# Side-chain substitutions in a minibinder against a ChlI/MoxR AAA lid domain

The site on this ChlI/MoxR AAA lid domain-containing protein from Planctomycetales posed a problem of mixed chemistry. Aliphatic and aromatic side chains lay among charged ones and exposed loop backbone, so a binder had to cover nonpolar surface without stranding polar groups. The starting design was a helical minibinder of 92 residues.

Target sequence: MTADEIVQLQQMVRRVPIAPHVIHFALRLVRATRVEEDDVPELVREWVSWGAGPRGVQYLLLAGKARAVLEGRFFVTTDDIKAVAKPVLRHRVITNYSAESSGITPDAVVERLLDELPDRRPGDEVAASVKQALTG

Starting binder sequence: DAAKLLRSLFHGDEKALVKYAKRSMKSLKEYAGEDFGSPESREVREMSFAFMAEVFQEFIKKAKDPKSRARFKEFLKALREFVREFEAAQAQ

All structures and outcomes here were computed, and none was checked by experiment. Every substitution was made in the binder, and each variant was compared with the incumbent, the best design up to that point.

## Phenylalanine at 23, glutamine at 36

Bearing phenylalanine in place of Arg23 and glutamine in place of Phe36, the binder was predicted to bind far less strongly. In the second helix, Arg23 had hydrogen-bonded to the backbone of target Leu70 and Glu71; phenylalanine, lacking a donor, merely rested against Glu71. Loop residue 36 lost its contact with target Phe75. Either loss could have been responsible.

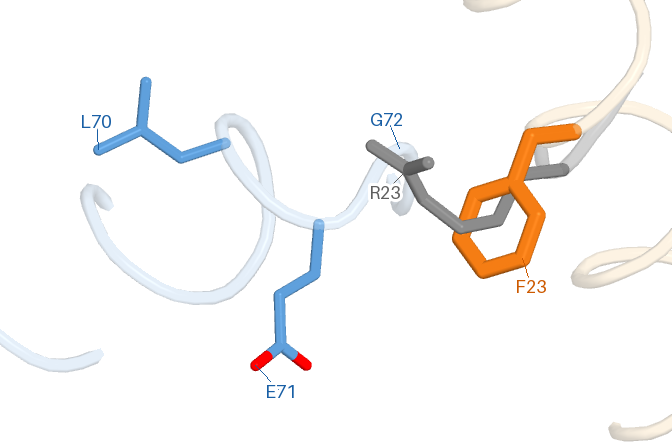
Phenylalanine in place of Arg23 near target Leu70, Glu71 and Gly72, with the old side chain gray, the new one orange and target residues blue. In every panel, a dashed line is a polar contact in that particular model; some don't hold up in repeat predictions, and the text doesn't count them.

## Arginine at 4 and 20

Modeling suggested that, with arginine in place of both Lys4 and Tyr20, the binder lost much of its affinity. Lys4, in the first helix, had made no lasting contact. Tyr20, in the second, had hydrogen-bonded to the backbone of target Val69 and lain against Gly72 and Phe74. The variant could not be placed reliably on the target, so its contacts were unknown.

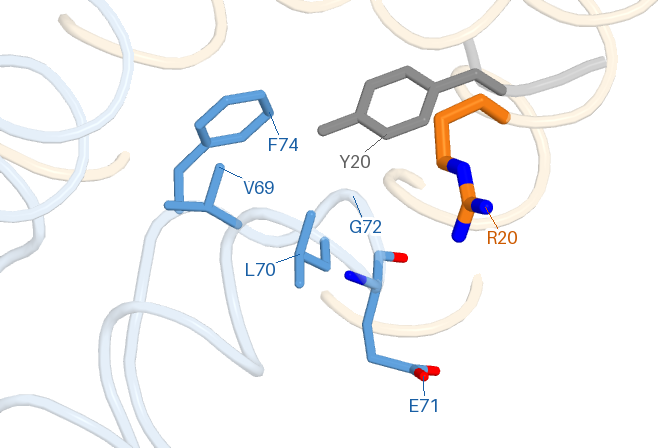
Arginine in place of Tyr20, with target Val69, Gly72 and Phe74.

## Lysine at 5, methionine at 48

The variant with lysine in place of Leu5 and methionine in place of Ser48 had weaker predicted binding than the incumbent. Leu5 had touched target Glu5, Gln8, Leu9 and Met12, of which lysine kept only Met12. In the third helix, Met48 reached target Pro17, Phe74 and Phe75 but gave up serine's hydrogen bond to the Phe74 backbone. The two effects could not be separated.

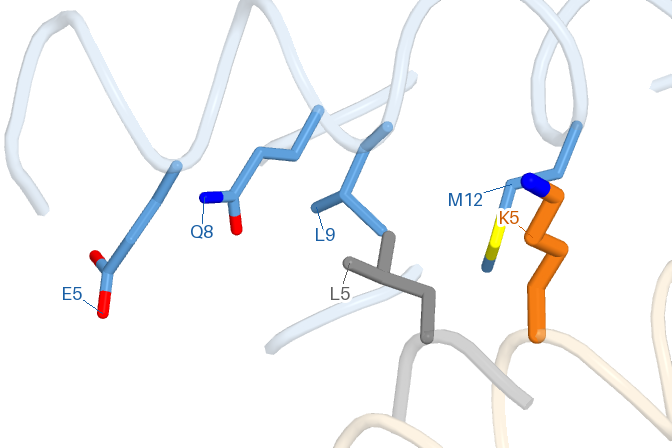
Lysine in place of Leu5, with target Glu5, Gln8, Leu9 and Met12.

## Glutamate at 51, isoleucine at 55

The model indicated that glutamate in place of Phe51, together with isoleucine in place of Val55, greatly weakened the interface. No dependable binding arrangement emerged. Both third-helix residues had contacted target Phe74, and Phe51 had also met Met12, Arg15 and Val16. Burying a carboxylate there would plausibly be costly, although the branched isoleucine may have contributed.

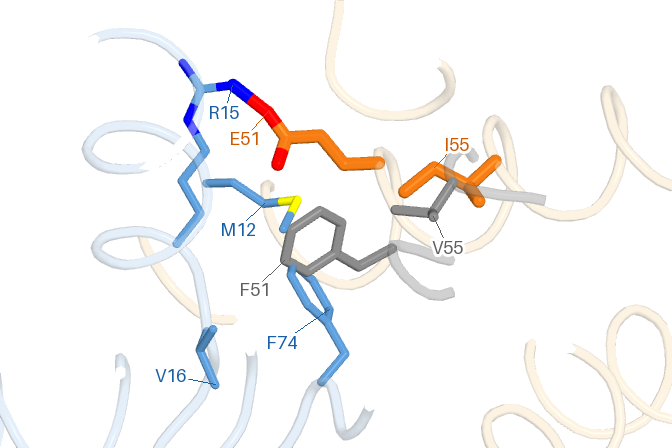
Glutamate in place of Phe51 and isoleucine in place of Val55, with target Met12, Arg15, Val16 and Phe74.

## Methionine at 41

With methionine in place of Ser41, the binder's engagement with the target was expected to be enhanced. The third-helix serine had formed no stable contact, whereas methionine reached target Ala19 and His21. Its long nonpolar chain probably covered surface that had gone unused. This variant became the incumbent.

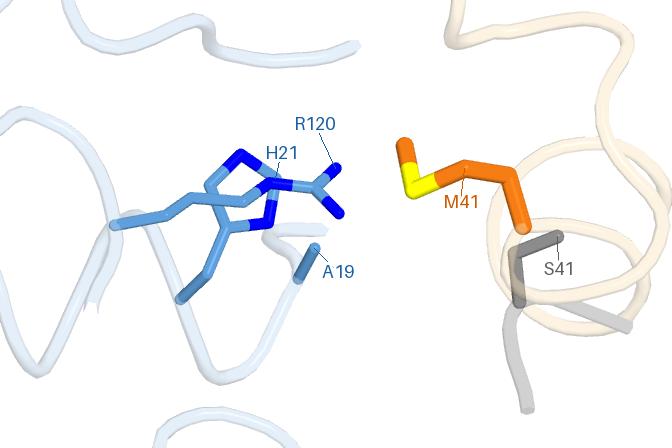
Methionine in place of Ser41, with target Ala19, His21 and Arg120.

## Leucine at 51

Here leucine in place of Phe51 was examined, and predicted binding was essentially unaffected. Leucine met target Arg15, Val16 and Phe74 just as the ring had, suggesting that aromaticity was unnecessary. The incumbent kept phenylalanine.

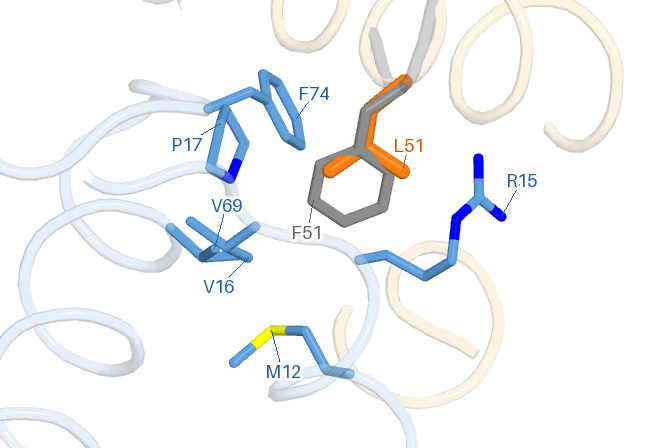
Leucine in place of Phe51, with target Arg15, Val16 and Phe74.

## Methionine at 36, tyrosine at 54

Bearing methionine in place of Phe36 and tyrosine in place of Glu54, the binder was predicted to bind much less strongly. Met36 still touched target Phe75. In the third helix, Tyr54 lay against target Arg15 but could not reproduce glutamate's salt bridge, and some first-helix contacts also vanished. The lost charge pair was a plausible cause, though both variants lacking Phe36 had fared poorly.

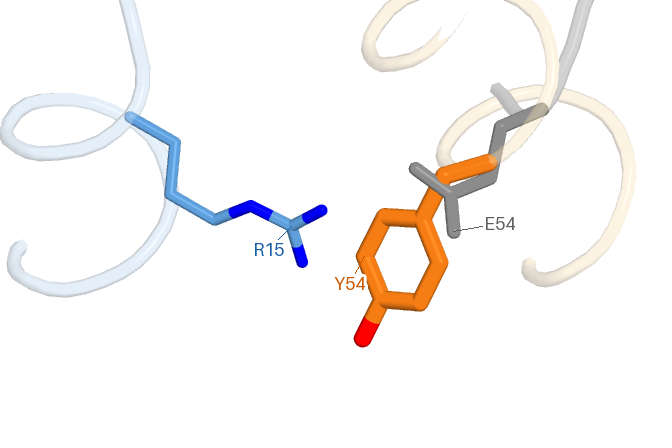
Tyrosine in place of Glu54, beside target Arg15.

## Alanine at 5, leucine at 51

Modeling suggested that, with alanine in place of Leu5 and leucine in place of Phe51, the binder roughly retained its affinity. Leu51 again preserved the ring's contacts. Ala5 lost target Glu5 but kept Gln8 and Leu9, while binder Leu6 and Leu9 gained target Met12 and Leu70, respectively. Those neighbors may have compensated for the smaller side chain. Neither substitution was adopted.

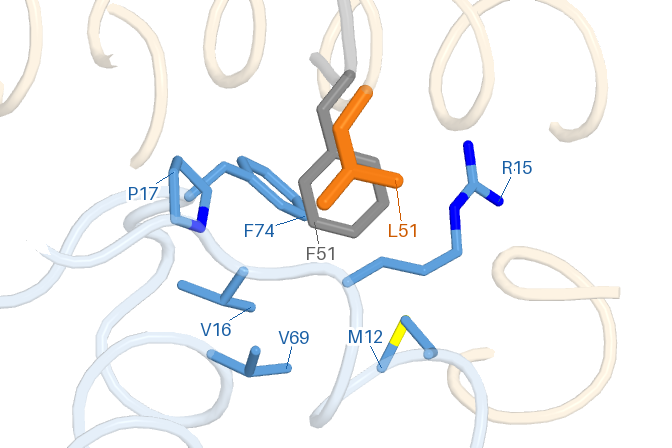
Leucine in place of Phe51, with target Met12, Arg15, Val16 and Phe74.

## Asparagine at 55

The variant with asparagine in place of Val55 had far weaker computed binding than the incumbent. Asparagine still touched target Phe74, but it set a polar amide against the ring, probably paying to shed water without adequate compensation. The binder's first helix also lost contacts with target Glu5 and Gln8.

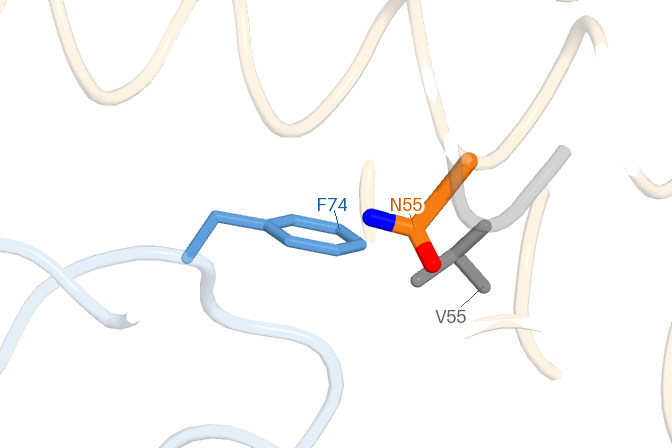
Asparagine in place of Val55, beside target Phe74.

## Alanine at 5, threonine at 52

The model indicated that alanine in place of Leu5, with threonine in place of Met52, strengthened the interface. Ala5 kept target Gln8 and Leu9, and binder Leu6 and Leu9 again picked up target Met12 and Leu70. In the third helix, Thr52 touched target Phe74 as methionine had. The earlier neutral result with Ala5 hinted that the compact threonine mattered, but it was never tested alone. Both substitutions joined Met41 in the new incumbent.

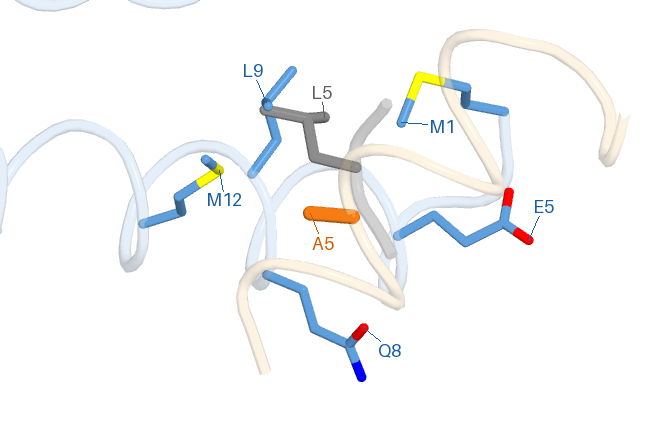
Alanine in place of Leu5, with target Glu5, Gln8, Leu9 and Met12.

## Lysine at 34

With lysine in place of Glu34, engagement was expected to be largely preserved. This loop glutamate had formed a salt bridge with target Arg120, and lysine found no regular partner. The bridge may have been worth little, or new contacts from binder Leu28 and Tyr31 around target Phe75 may have offset its loss. The incumbent stood.

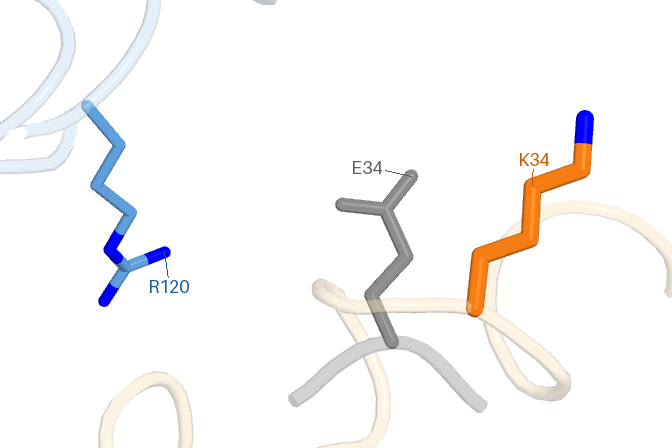
Lysine in place of Glu34, near target Arg120.

## Methionine at 27, tryptophan at 31

Here methionine in place of Ser27 and tryptophan in place of Tyr31 were examined, and modeled binding was little changed. In the second helix, residue 27 kept target Arg73 and exchanged Phe75 for Gly72, while Trp31 touched Phe75 as tyrosine had. The extra bulk apparently fitted without benefit and was not carried forward.

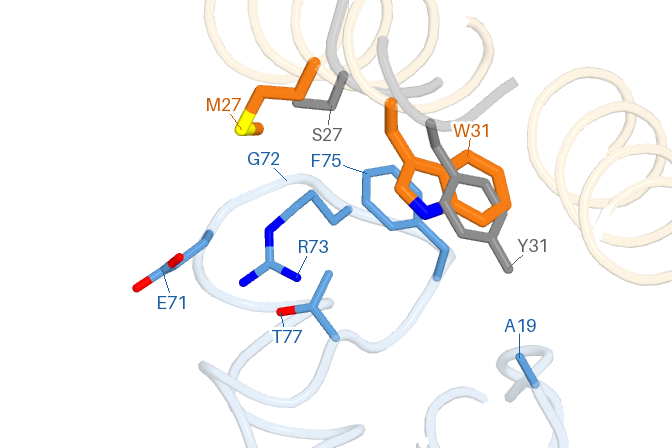
Methionine in place of Ser27 and tryptophan in place of Tyr31, with target Gly72, Arg73 and Phe75.

## Arginine at 4

Bearing arginine in place of Lys4, the binder was predicted to bind with about the same strength, and the incumbent stayed. Lysine's contact with target Gln8 gave way to a salt bridge with target Asp4, perhaps too exposed to add much. This pointed to the replacement of Tyr20 as the likelier problem in the earlier double-arginine variant, although the background had since changed.

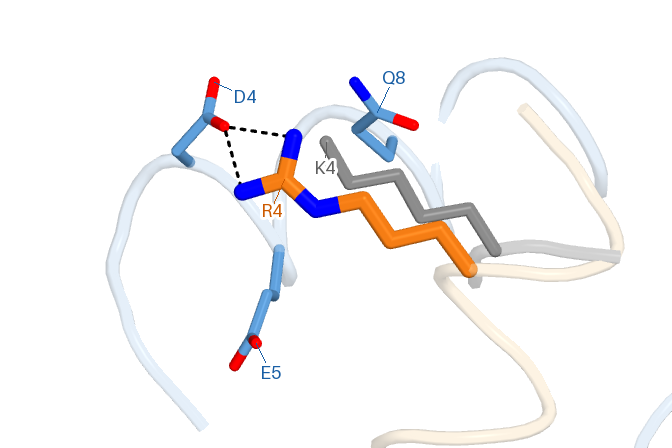
Arginine in place of Lys4, with target Asp4, Glu5 and Gln8.

## Glutamate at 9

Modeling suggested that, with glutamate in place of Leu9, the binder lost affinity. Both side chains reached from the first helix to target Leu70. The contact thus survived, but a carboxylate was presumably a poor partner for a nonpolar side chain.

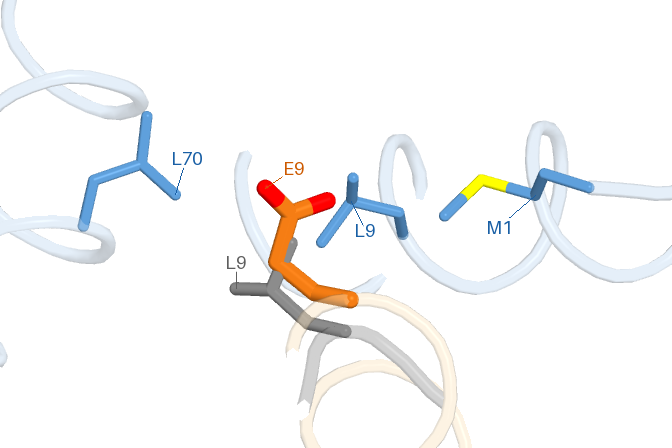
Glutamate in place of binder Leu9, with target Met1, Leu9 and Leu70.

## Tryptophan at 20, leucine at 52

The variant with tryptophan in place of Tyr20 and leucine in place of Thr52 had weaker predicted binding than the incumbent. Trp20 retained the hydrogen bond to the backbone of target Val69 and the contacts with Gly72 and Phe74, and Leu52 still met Phe74. Elsewhere, hydrogen bonds from binder Ser8 to target Glu5 and from binder Arg23 to the target Glu71 backbone disappeared. Added bulk at either position may have disturbed the fit.

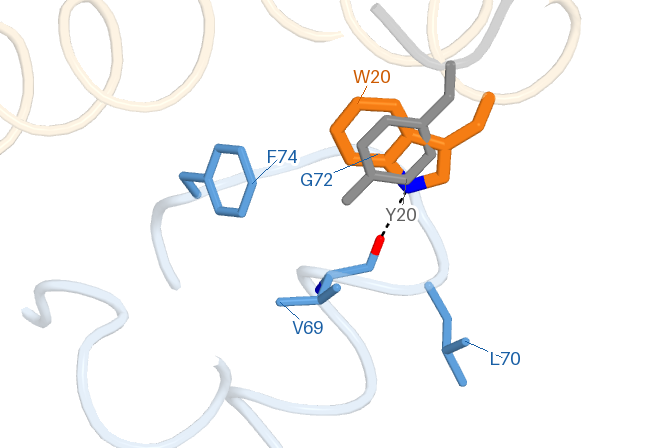
Tryptophan in place of Tyr20, with target Val69, Gly72 and Phe74.

## Methionine at 51

The model indicated that methionine in place of Phe51 left the interface about as strong as before. Like leucine, it maintained contact with target Arg15, Val16 and Phe74, consistent with a position that accepted varied hydrophobic shapes. Phenylalanine was retained.

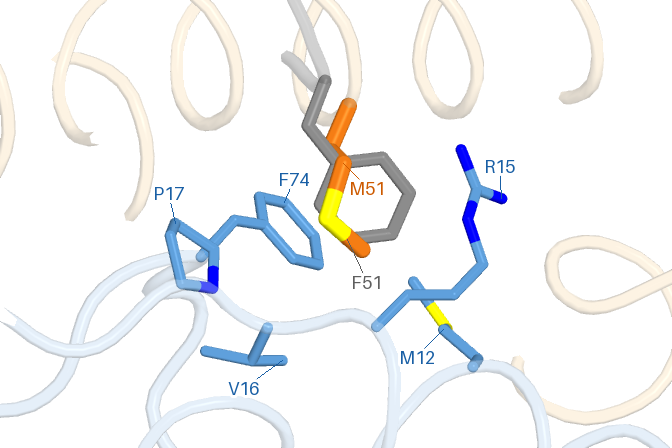
Methionine in place of Phe51, with target Arg15, Val16 and Phe74.

## Aspartate at 6

With aspartate in place of Leu6, engagement was expected to be impaired. Leucine had rested against target Met12, whereas the short, charged aspartate held no contact. The binder shifted on the target, and its Ala2, Lys4 and Ala5 lost contacts too, suggesting that Leu6 had helped seat the first helix.

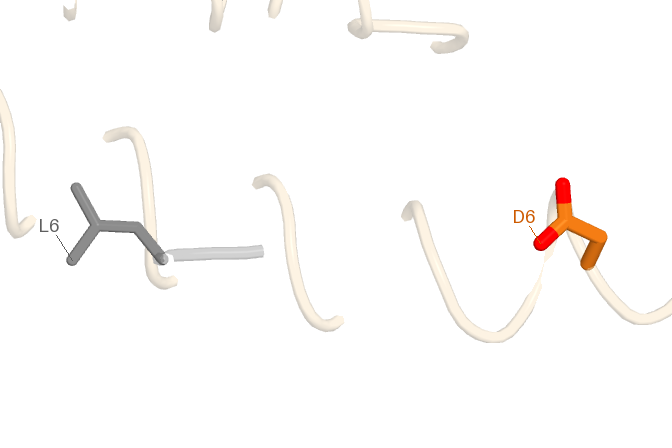
Aspartate in place of Leu6, with the old binder laid onto the new pose and no target residue near enough to draw.

## Proline at 8

Here proline in place of Ser8 was examined, and predicted binding was diminished. Serine had hydrogen-bonded to target Glu5, while proline made no persistent contact. Lacking both the hydroxyl and a backbone amide hydrogen, proline may have distorted the first helix as well as removing that bond.

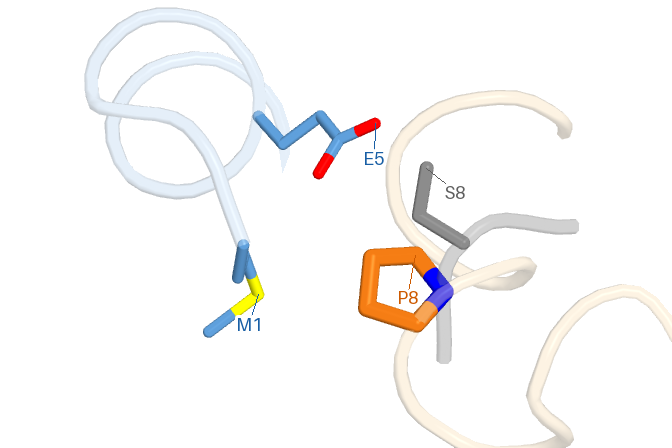
Proline in place of Ser8, with target Met1 and Glu5.

## Serine at 1, methionine at 51

Bearing serine in place of Asp1 and methionine in place of Phe51, the binder was predicted to bind with much the same strength. The terminal aspartate had only grazed target Gln8; Ser1 hydrogen-bonded to it through its own backbone, with no evident gain. Met51 again met target Arg15, Val16 and Phe74. Neither substitution was kept.

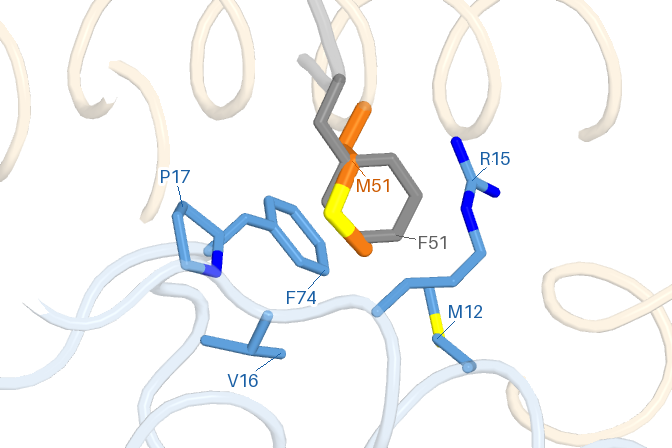
Methionine in place of Phe51, with target Met12, Arg15, Val16 and Phe74.

## The final design and what the target favored

The best design carried alanine in place of Leu5, methionine in place of Ser41 and threonine in place of Met52. It was predicted to bind far better than the starting design, with a confidently modeled interface.

Final binder sequence: DAAKALRSLFHGDEKALVKYAKRSMKSLKEYAGEDFGSPEMREVREMSFAFTAEVFQEFIKKAKDPKSRARFKEFLKALREFVREFEAAQAQ

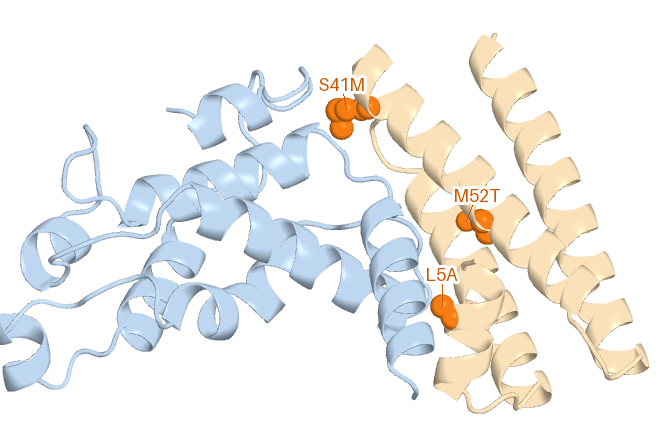
The final complex, with the target pale blue, the binder pale orange and side chains differing from the start as orange spheres.

The predictions favored a largely nonpolar surround for target Phe74, supplied by binder Tyr20, Phe51, Thr52 and Val55. Position 51 accepted phenylalanine, leucine or methionine, while position 55 did best with valine. They also favored leucines at binder positions 6 and 9, facing target Met12 and Leu70, and methionine at 41, which finally lay against target Pro20 and Glu125. The small Ala5 and Thr52 were favored as a pair.

Among polar contacts, the predictions favored keeping binder Ser8 against target Glu5. With less certainty, since they were changed only in pairs, they also favored Tyr20, Arg23 and Ser48 as hydrogen-bond partners for the target backbone from Val69 to Phe74, and Glu54 opposite target Arg15. Neither the salt bridge at binder position 4 or 34 nor added bulk at 27 and 31 made an appreciable predicted difference. The substitutions to avoid, by these predictions, were acidic residues at 6, 9 and probably 51, a polar amide at 55, and proline at 8.